# Varying a nanobody against a Mesorhizobium DUF4440 protein

Our target is a DUF4440 domain-containing protein from Mesorhizobium: MLSGGTQETWVMSVTSDKPEHVATAFANAWNRHDMDEFASLFASDANFVNVVGVWWKNRSEIEAAHRATHDTMFRDSRLEGDISSVVELAPGLASVHYTWTLTGAFAPDGSPAGVRKGILLLIVQEGQSGWRIKVAQNTDIVPGAIAPAGSKG

Our starting binder is this nanobody: EVQVVESGGGLVQPGGSLRLSCAASGFSFIDNYVFVAWYRQAPGNQHERVAIITSAGSPSYRDSVKGRFTISRDNAKNTGYLQMNSLKSEDTAVYYCATILINQDGEFQITFYWGQGTQVTVSS

Folding the sequences together gives this model.
């Protein structure tokens, strides 16, 4: 590297030349349970809404929440999946849908959560160091669930 | 006010045993979803999780302690335990208990309540 003692940092995983690689990096960091690596994928002002509607409004909140879950309910979890959609919204701005399967998690009551599936939406923005997550929203796929009847709204 | 108090640390020879206790007050293990975890920190090292037991009684262990350490809990006493057998010099650390409240209301929050730590020293 350019200076003595060059370090391979979290930035290398976010220096990906394609927006969809941010979703792969997300899964890799999740599976290493490395929350420094995980947090580095997010812009400092990123927003993340989880599957139960908890809303984290910056990188620090995202990091703290995932340190807590990866020490507890997700400590032995594994995330796998496929990139289902990549859409260029504007130059240097893209949406990525990542359809995932999660195993090895525990429910809040401490019982095994079983196999979970969902879709993660990432809005990613290209900067000088590569693509980073600006907005994330995660949704569980709930088999057999139907949206509430729309007669009242 | 929530309080978490560890006890049971001390000096022990290699191959010896210690039993750590983690007593919580200010909330009920019976009335809440509470995980109990033990962490440790040796000088110059980062905090590391040693063992955790879920509210349903399902334990998990760091690989280096499997087979030697047993985590358990007594919900009626609001207390968690770590039985440490076959202790090695590398187990020397300050051990911290965390009682981890998983709030099940609409906010779904995970709150760590930490003890002050108890020293475990394994030395000949």

The site spans the target's helix around Ala68 and Asp71, the following loop with Thr72, Met73 and Arg75, and another loop from Phe106 to Gly110. All three nanobody CDRs reach it, while framework residues Tyr39 and Arg49 engage target Asp71. Numbering is sequential along each chain, without an antibody scheme.

Every structure and outcome here is computed rather than measured. Each round modifies the baseline, our best design so far.

## Round 1: Trp33 and Gly108

With tryptophan in place of Tyr33 and glycine in place of Phe108, the complex is predicted to form less readily. Both original rings touch target Pro108, and the variant has no reliable pose. We cannot separate the substitutions, and keep neither.

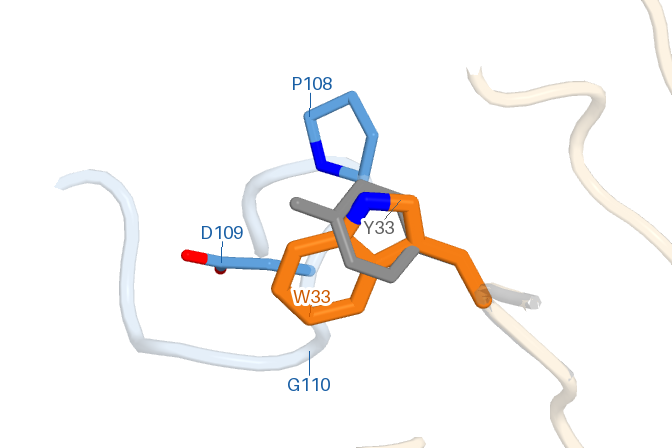
Trp33 overlaid on the earlier pose near target Pro108 and Asp109, with the old side chain gray, the new orange and the target blue. In every panel, a dashed line is a polar contact in that particular model; only those that persist from model to model count as bonds in the text.

## Round 2: Trp108

When we put tryptophan in place of Phe108, predicted binding weakens. Phenylalanine rests against target Met73 and Pro108, where a larger ring may not fit, though the variant's placement is uncertain.

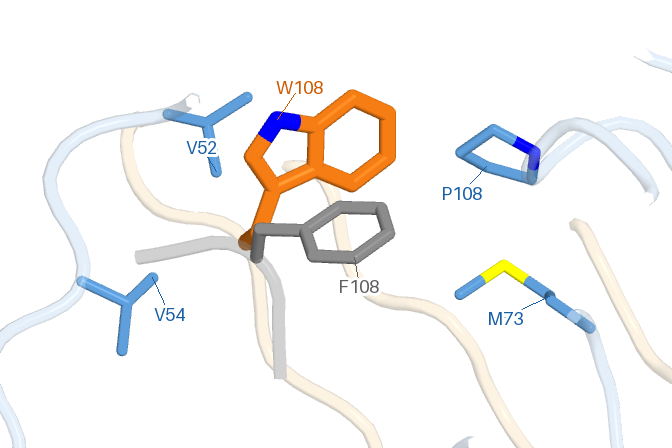
Trp108 overlaid on the earlier pose, near target Met73 and Pro108.

## Round 3: Asp102

Aspartate in place of Ile102 reduces predicted target engagement. Isoleucine also touches target Met73 and Pro108. No convincing pose emerges, perhaps because burying a charge against these nonpolar residues is costly.

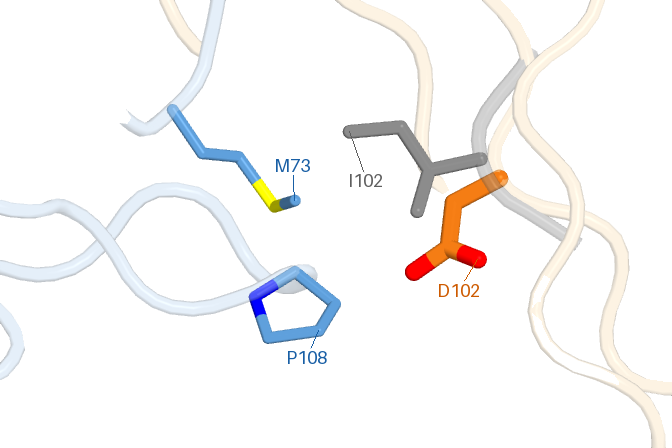
Asp102 overlaid on the earlier pose, near target Met73 and Pro108.

## Round 4: Leu52

With leucine in place of Ile52, the complex is predicted to form about as readily. Both isomers contact target Thr72 and Arg75, while neighboring CDR2 residues trade some contacts for others. The baseline stands.

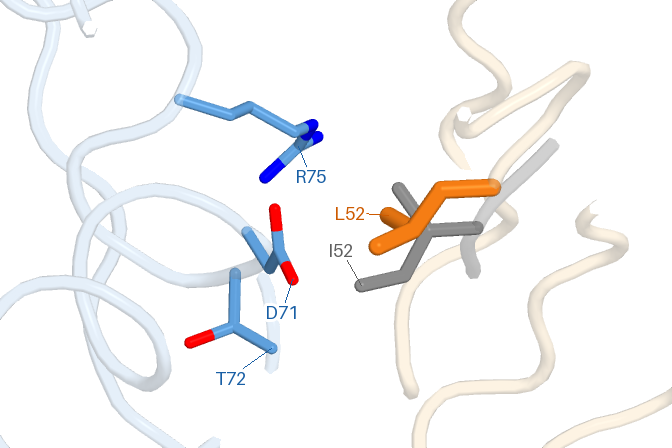
Leu52 with target Asp71, Thr72 and Arg75.

## Round 5: Thr100

When we introduce threonine in place of Ile100, modelled binding weakens. Isoleucine leans on target Thr72. A smaller, more polar side chain may cover it poorly, but we have no dependable pose to check.

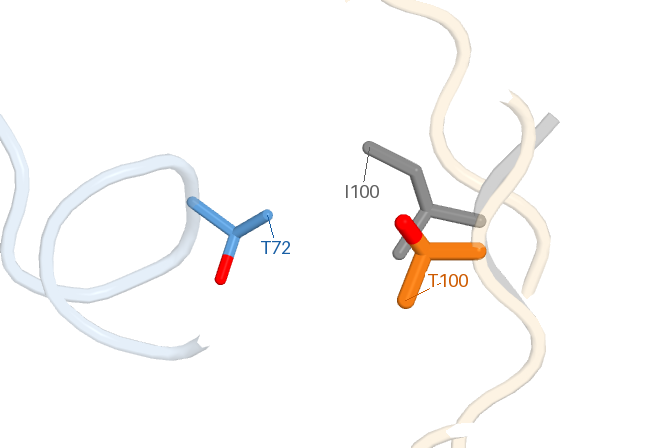
Thr100 overlaid on the earlier pose, beside target Thr72.

## Round 6: Trp35

Tryptophan in place of Phe35 greatly improves predicted engagement. This CDR1 position retains target Thr72, Met73 and Gly110, and now touches Pro108 and hydrogen-bonds to its backbone. The broader ring, with an NH that phenylalanine lacks, seems suited to bridging the two loops. This becomes our baseline.

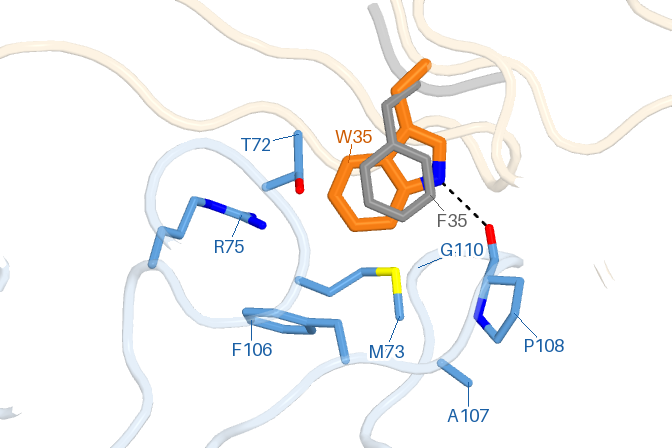
Trp35 among target Thr72, Met73, Pro108 and Gly110.

## Round 7: Pro102

With proline in place of Ile102, the complex is predicted to form far less readily. Isoleucine lies against target Met73 and Pro108; the variant cannot be placed reliably. Proline restricts the backbone and may distort CDR3.

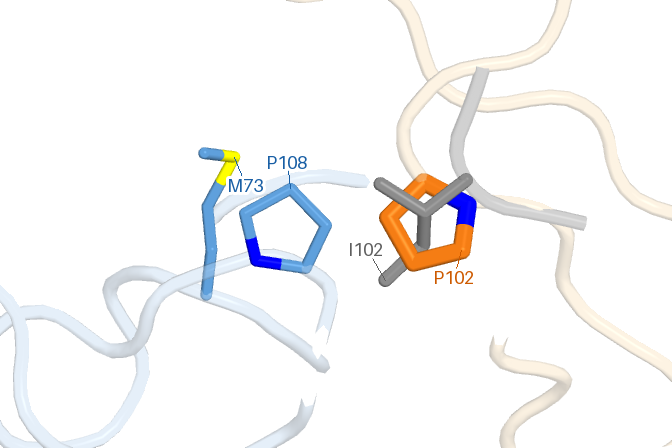
Pro102 with target Met73 and Pro108.

## Round 8: Trp54 and Leu102

When we put tryptophan in place of Thr54 and leucine in place of Ile102, predicted binding weakens sharply. Threonine sits against target Gly110, and isoleucine against Met73 and Pro108. Tryptophan might crowd the loop, but with two substitutions and no trustworthy pose, the cause stays open.

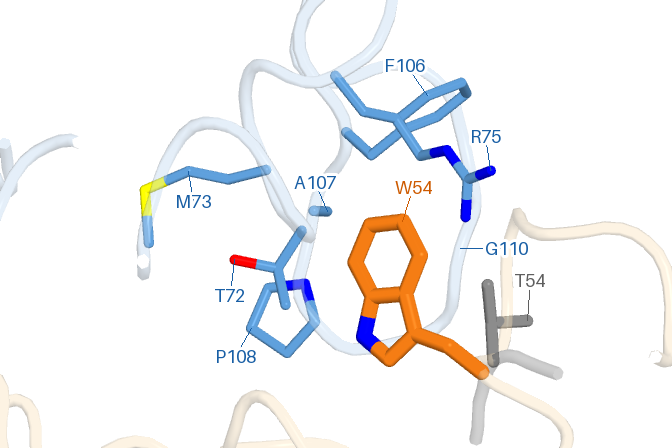
Trp54 with target Phe106, Pro108 and Gly110.

## Round 9: Met102 and Asn106

Methionine in place of Ile102, with asparagine in place of Gly106, improves predicted engagement. Flexible, nonpolar methionine keeps target Met73 and Pro108, while asparagine only grazes Val52 and Val54. Binder Ala56 also gains contact with target Gly110. We carry both forward without crediting either alone.

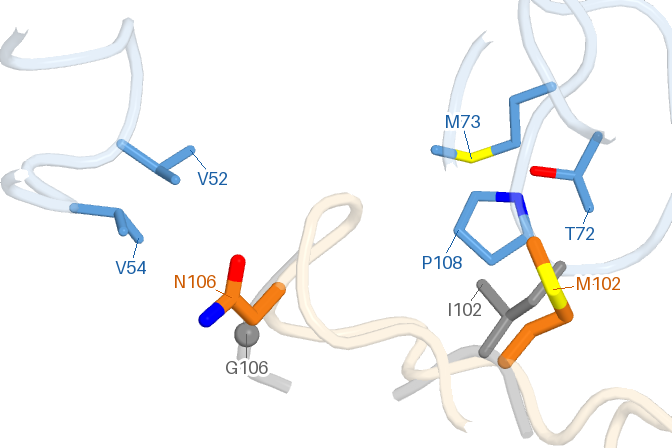
Met102 and Asn106 with target Val52, Val54, Met73 and Pro108.

## Round 10: Phe35 and Leu110

With phenylalanine in place of Trp35 and leucine in place of Ile110, the complex is expected to form much less readily. Position 35 loses its hydrogen bond and retains only target Gly110; position 110 keeps target Ala68 but loses Thr69. Either loss could matter, and the baseline stands.

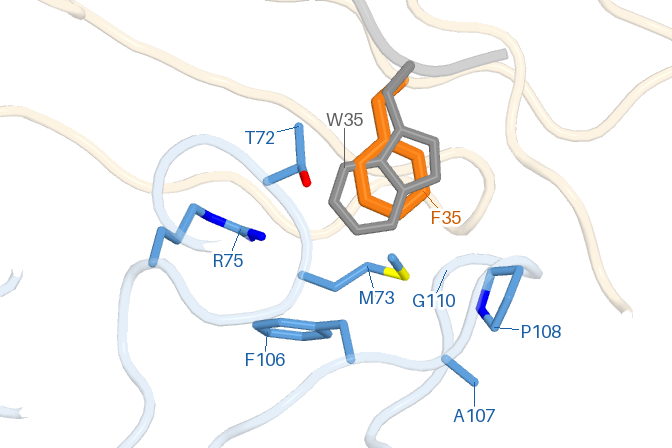
Phe35 with target Thr72, Met73, Pro108 and Gly110.

## Round 11: Asn55 and Tyr108

When we introduce asparagine in place of Ser55 and tyrosine in place of Phe108, predicted binding is essentially unchanged. Asparagine adds a hydrogen bond to the backbone of target Gly110. Notice that the baseline's Phe108 now faces target Asn50, Trp56, Thr69 and Phe74; tyrosine retains all but Trp56. We keep neither substitution.

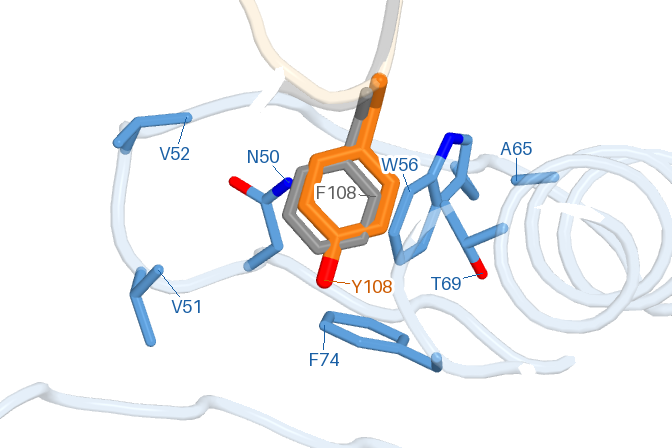
Tyr108 with target Asn50, Trp56, Thr69 and Phe74.

## Round 12: Trp108

Tryptophan in place of Phe108 improves predicted engagement. It keeps phenylalanine's partners and adds target Val52, Ala65 and His66, apparently filling a pocket between strands and helix. The same substitution fares worse in round 2, so its value probably depends on the intervening changes repositioning CDR3. This is our new baseline.

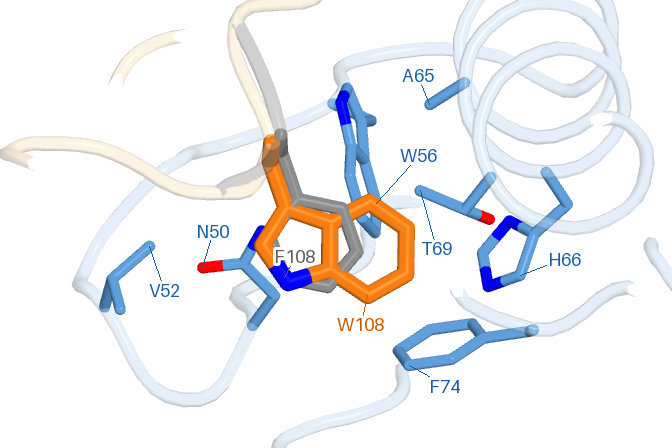
Trp108 among target Asn50, Val52, Trp56, His66 and Phe74.

## Round 13: Tyr106 and Ile112

With tyrosine in place of Asn106 and isoleucine in place of Phe112, the complex is predicted to form far less readily. Tyrosine settles against target Val52, isoleucine preserves contact with Ala68, and CDR2 contacts reshuffle. These changes do not clearly explain the drop.

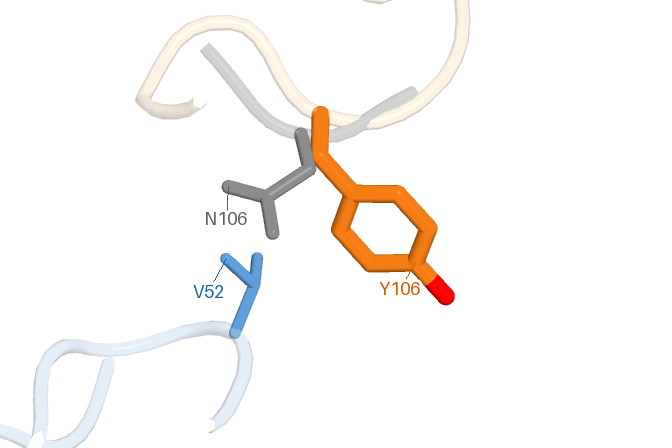
Tyr106 beside target Val52, with the old binder overlaid on the new pose.

## Round 14: Phe110

When we put phenylalanine in place of Ile110, modelled binding weakens greatly. The ring adds target Met73 to Ala68 and Thr69, but losses elsewhere include binder Arg49's salt bridge to target Asp71. Extra bulk may push the surfaces out of register.

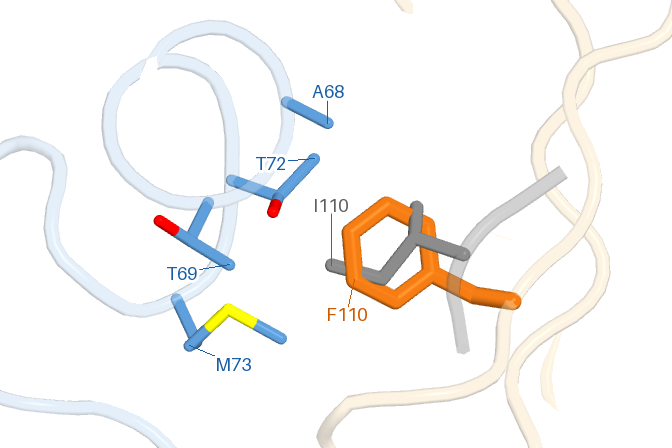
Phe110 with target Ala68, Thr69 and Met73.

## Round 15: Phe35

Phenylalanine in place of Trp35, now alone, sharply reduces predicted engagement. It keeps target Thr72 and Gly110 but loses Met73, Phe106 and Pro108, including the backbone hydrogen bond. That supports our picture of tryptophan as a bridge.

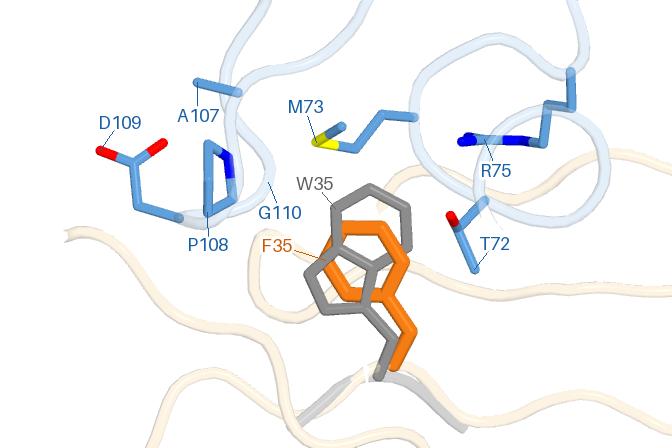
Phe35 with target Thr72, Met73, Pro108 and Gly110.

## Round 16: Gln102

With glutamine in place of Met102, the complex is predicted to form much less readily. Glutamine retains target Pro108 but loses Met73, and binder Trp108 loses target Ala65. Since glutamine and methionine are similar in length, polarity is the likely problem.

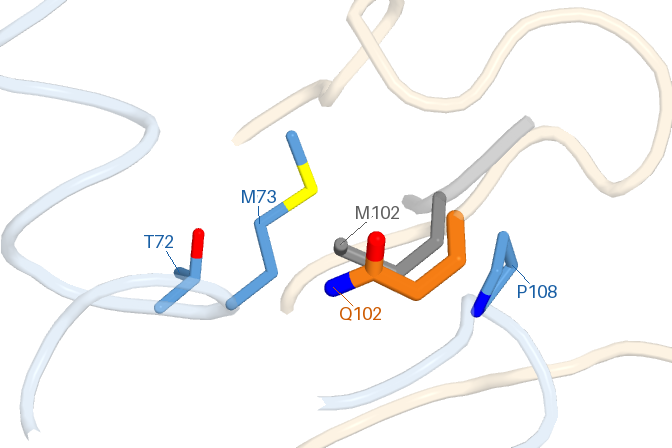
Gln102 with target Thr72, Met73 and Pro108.

## Round 17: Met108

When we introduce methionine in place of Trp108, predicted binding falls steeply. Target Asn50, Trp56 and Thr69 stay in contact, but Val52, Ala65, His66 and Phe74 do not. A slender chain apparently underfills this pocket.

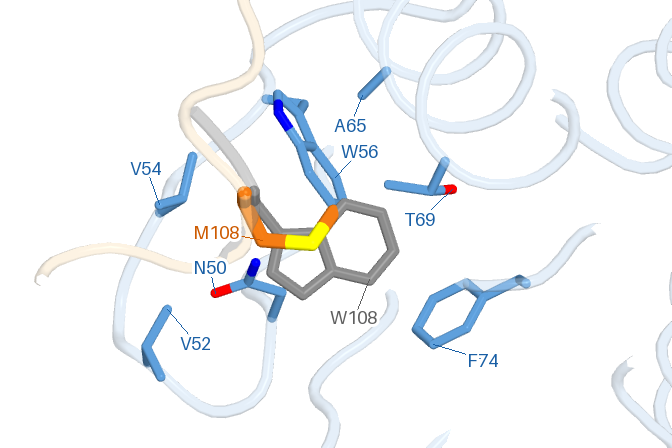
Met108 with target Asn50, Trp56, Thr69 and Phe74.

## Round 18: Val35

Valine in place of Trp35 greatly reduces predicted engagement. No reliable pose remains. Valine is probably too short to span target Met73 and Pro108, and its side chain cannot donate tryptophan's hydrogen bond.

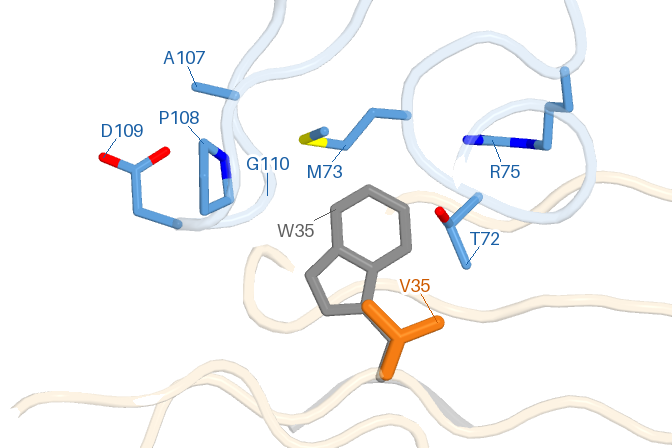
Val35 overlaid on the earlier pose, near target Met73 and Pro108.

## Trp35, Met102, Asn106 and Trp108 together

Our best design overall comes from round 12: EVQVVESGGGLVQPGGSLRLSCAASGFSFIDNYVWVAWYRQAPGNQHERVAIITSAGSPSYRDSVKGRFTISRDNAKNTGYLQMNSLKSEDTAVYYCATILMNQDNEWQITFYWGQGTQVTVSS

Its predicted binding is far better than the start's, and its interface is modelled with confidence.

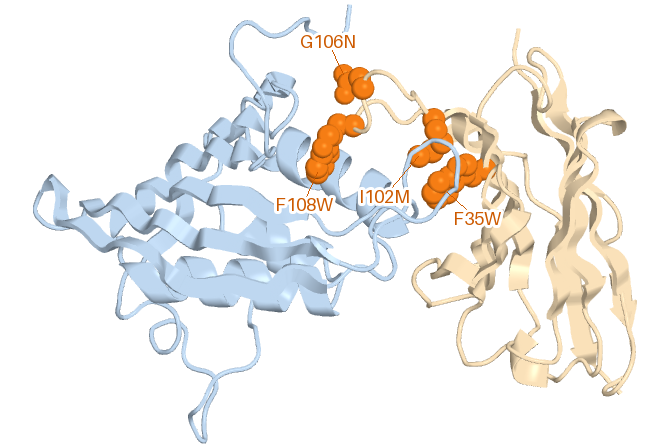
The final complex, target pale blue and binder pale orange, with side chains that differ from the start as orange spheres.

So what does this target want? The predictions favor two binder tryptophans: one at 35, bridging the target's loops and hydrogen-bonding to its Pro108 backbone, and one at 108, filling the pocket by target Trp56 and Phe74 once the other substitutions are present. At binder position 102 they favor a nonpolar chain against target Met73 and Pro108, with methionine, introduced alongside Asn106, doing best.

Around this core, the favored binder keeps isoleucines at 100 and 110, Phe112 against target Ala68, Tyr39 and Arg49 as polar partners for target Asp71, and small CDR2 residues hydrogen-bonding to the target's backbone at Asp109 and Gly110.

In the binder, the predictions argue against smaller side chains at 35 or 108, against aspartate, glutamine or proline at 102, against threonine at 100, and against phenylalanine at 110. Added bulk appears to help only where the target has room for it.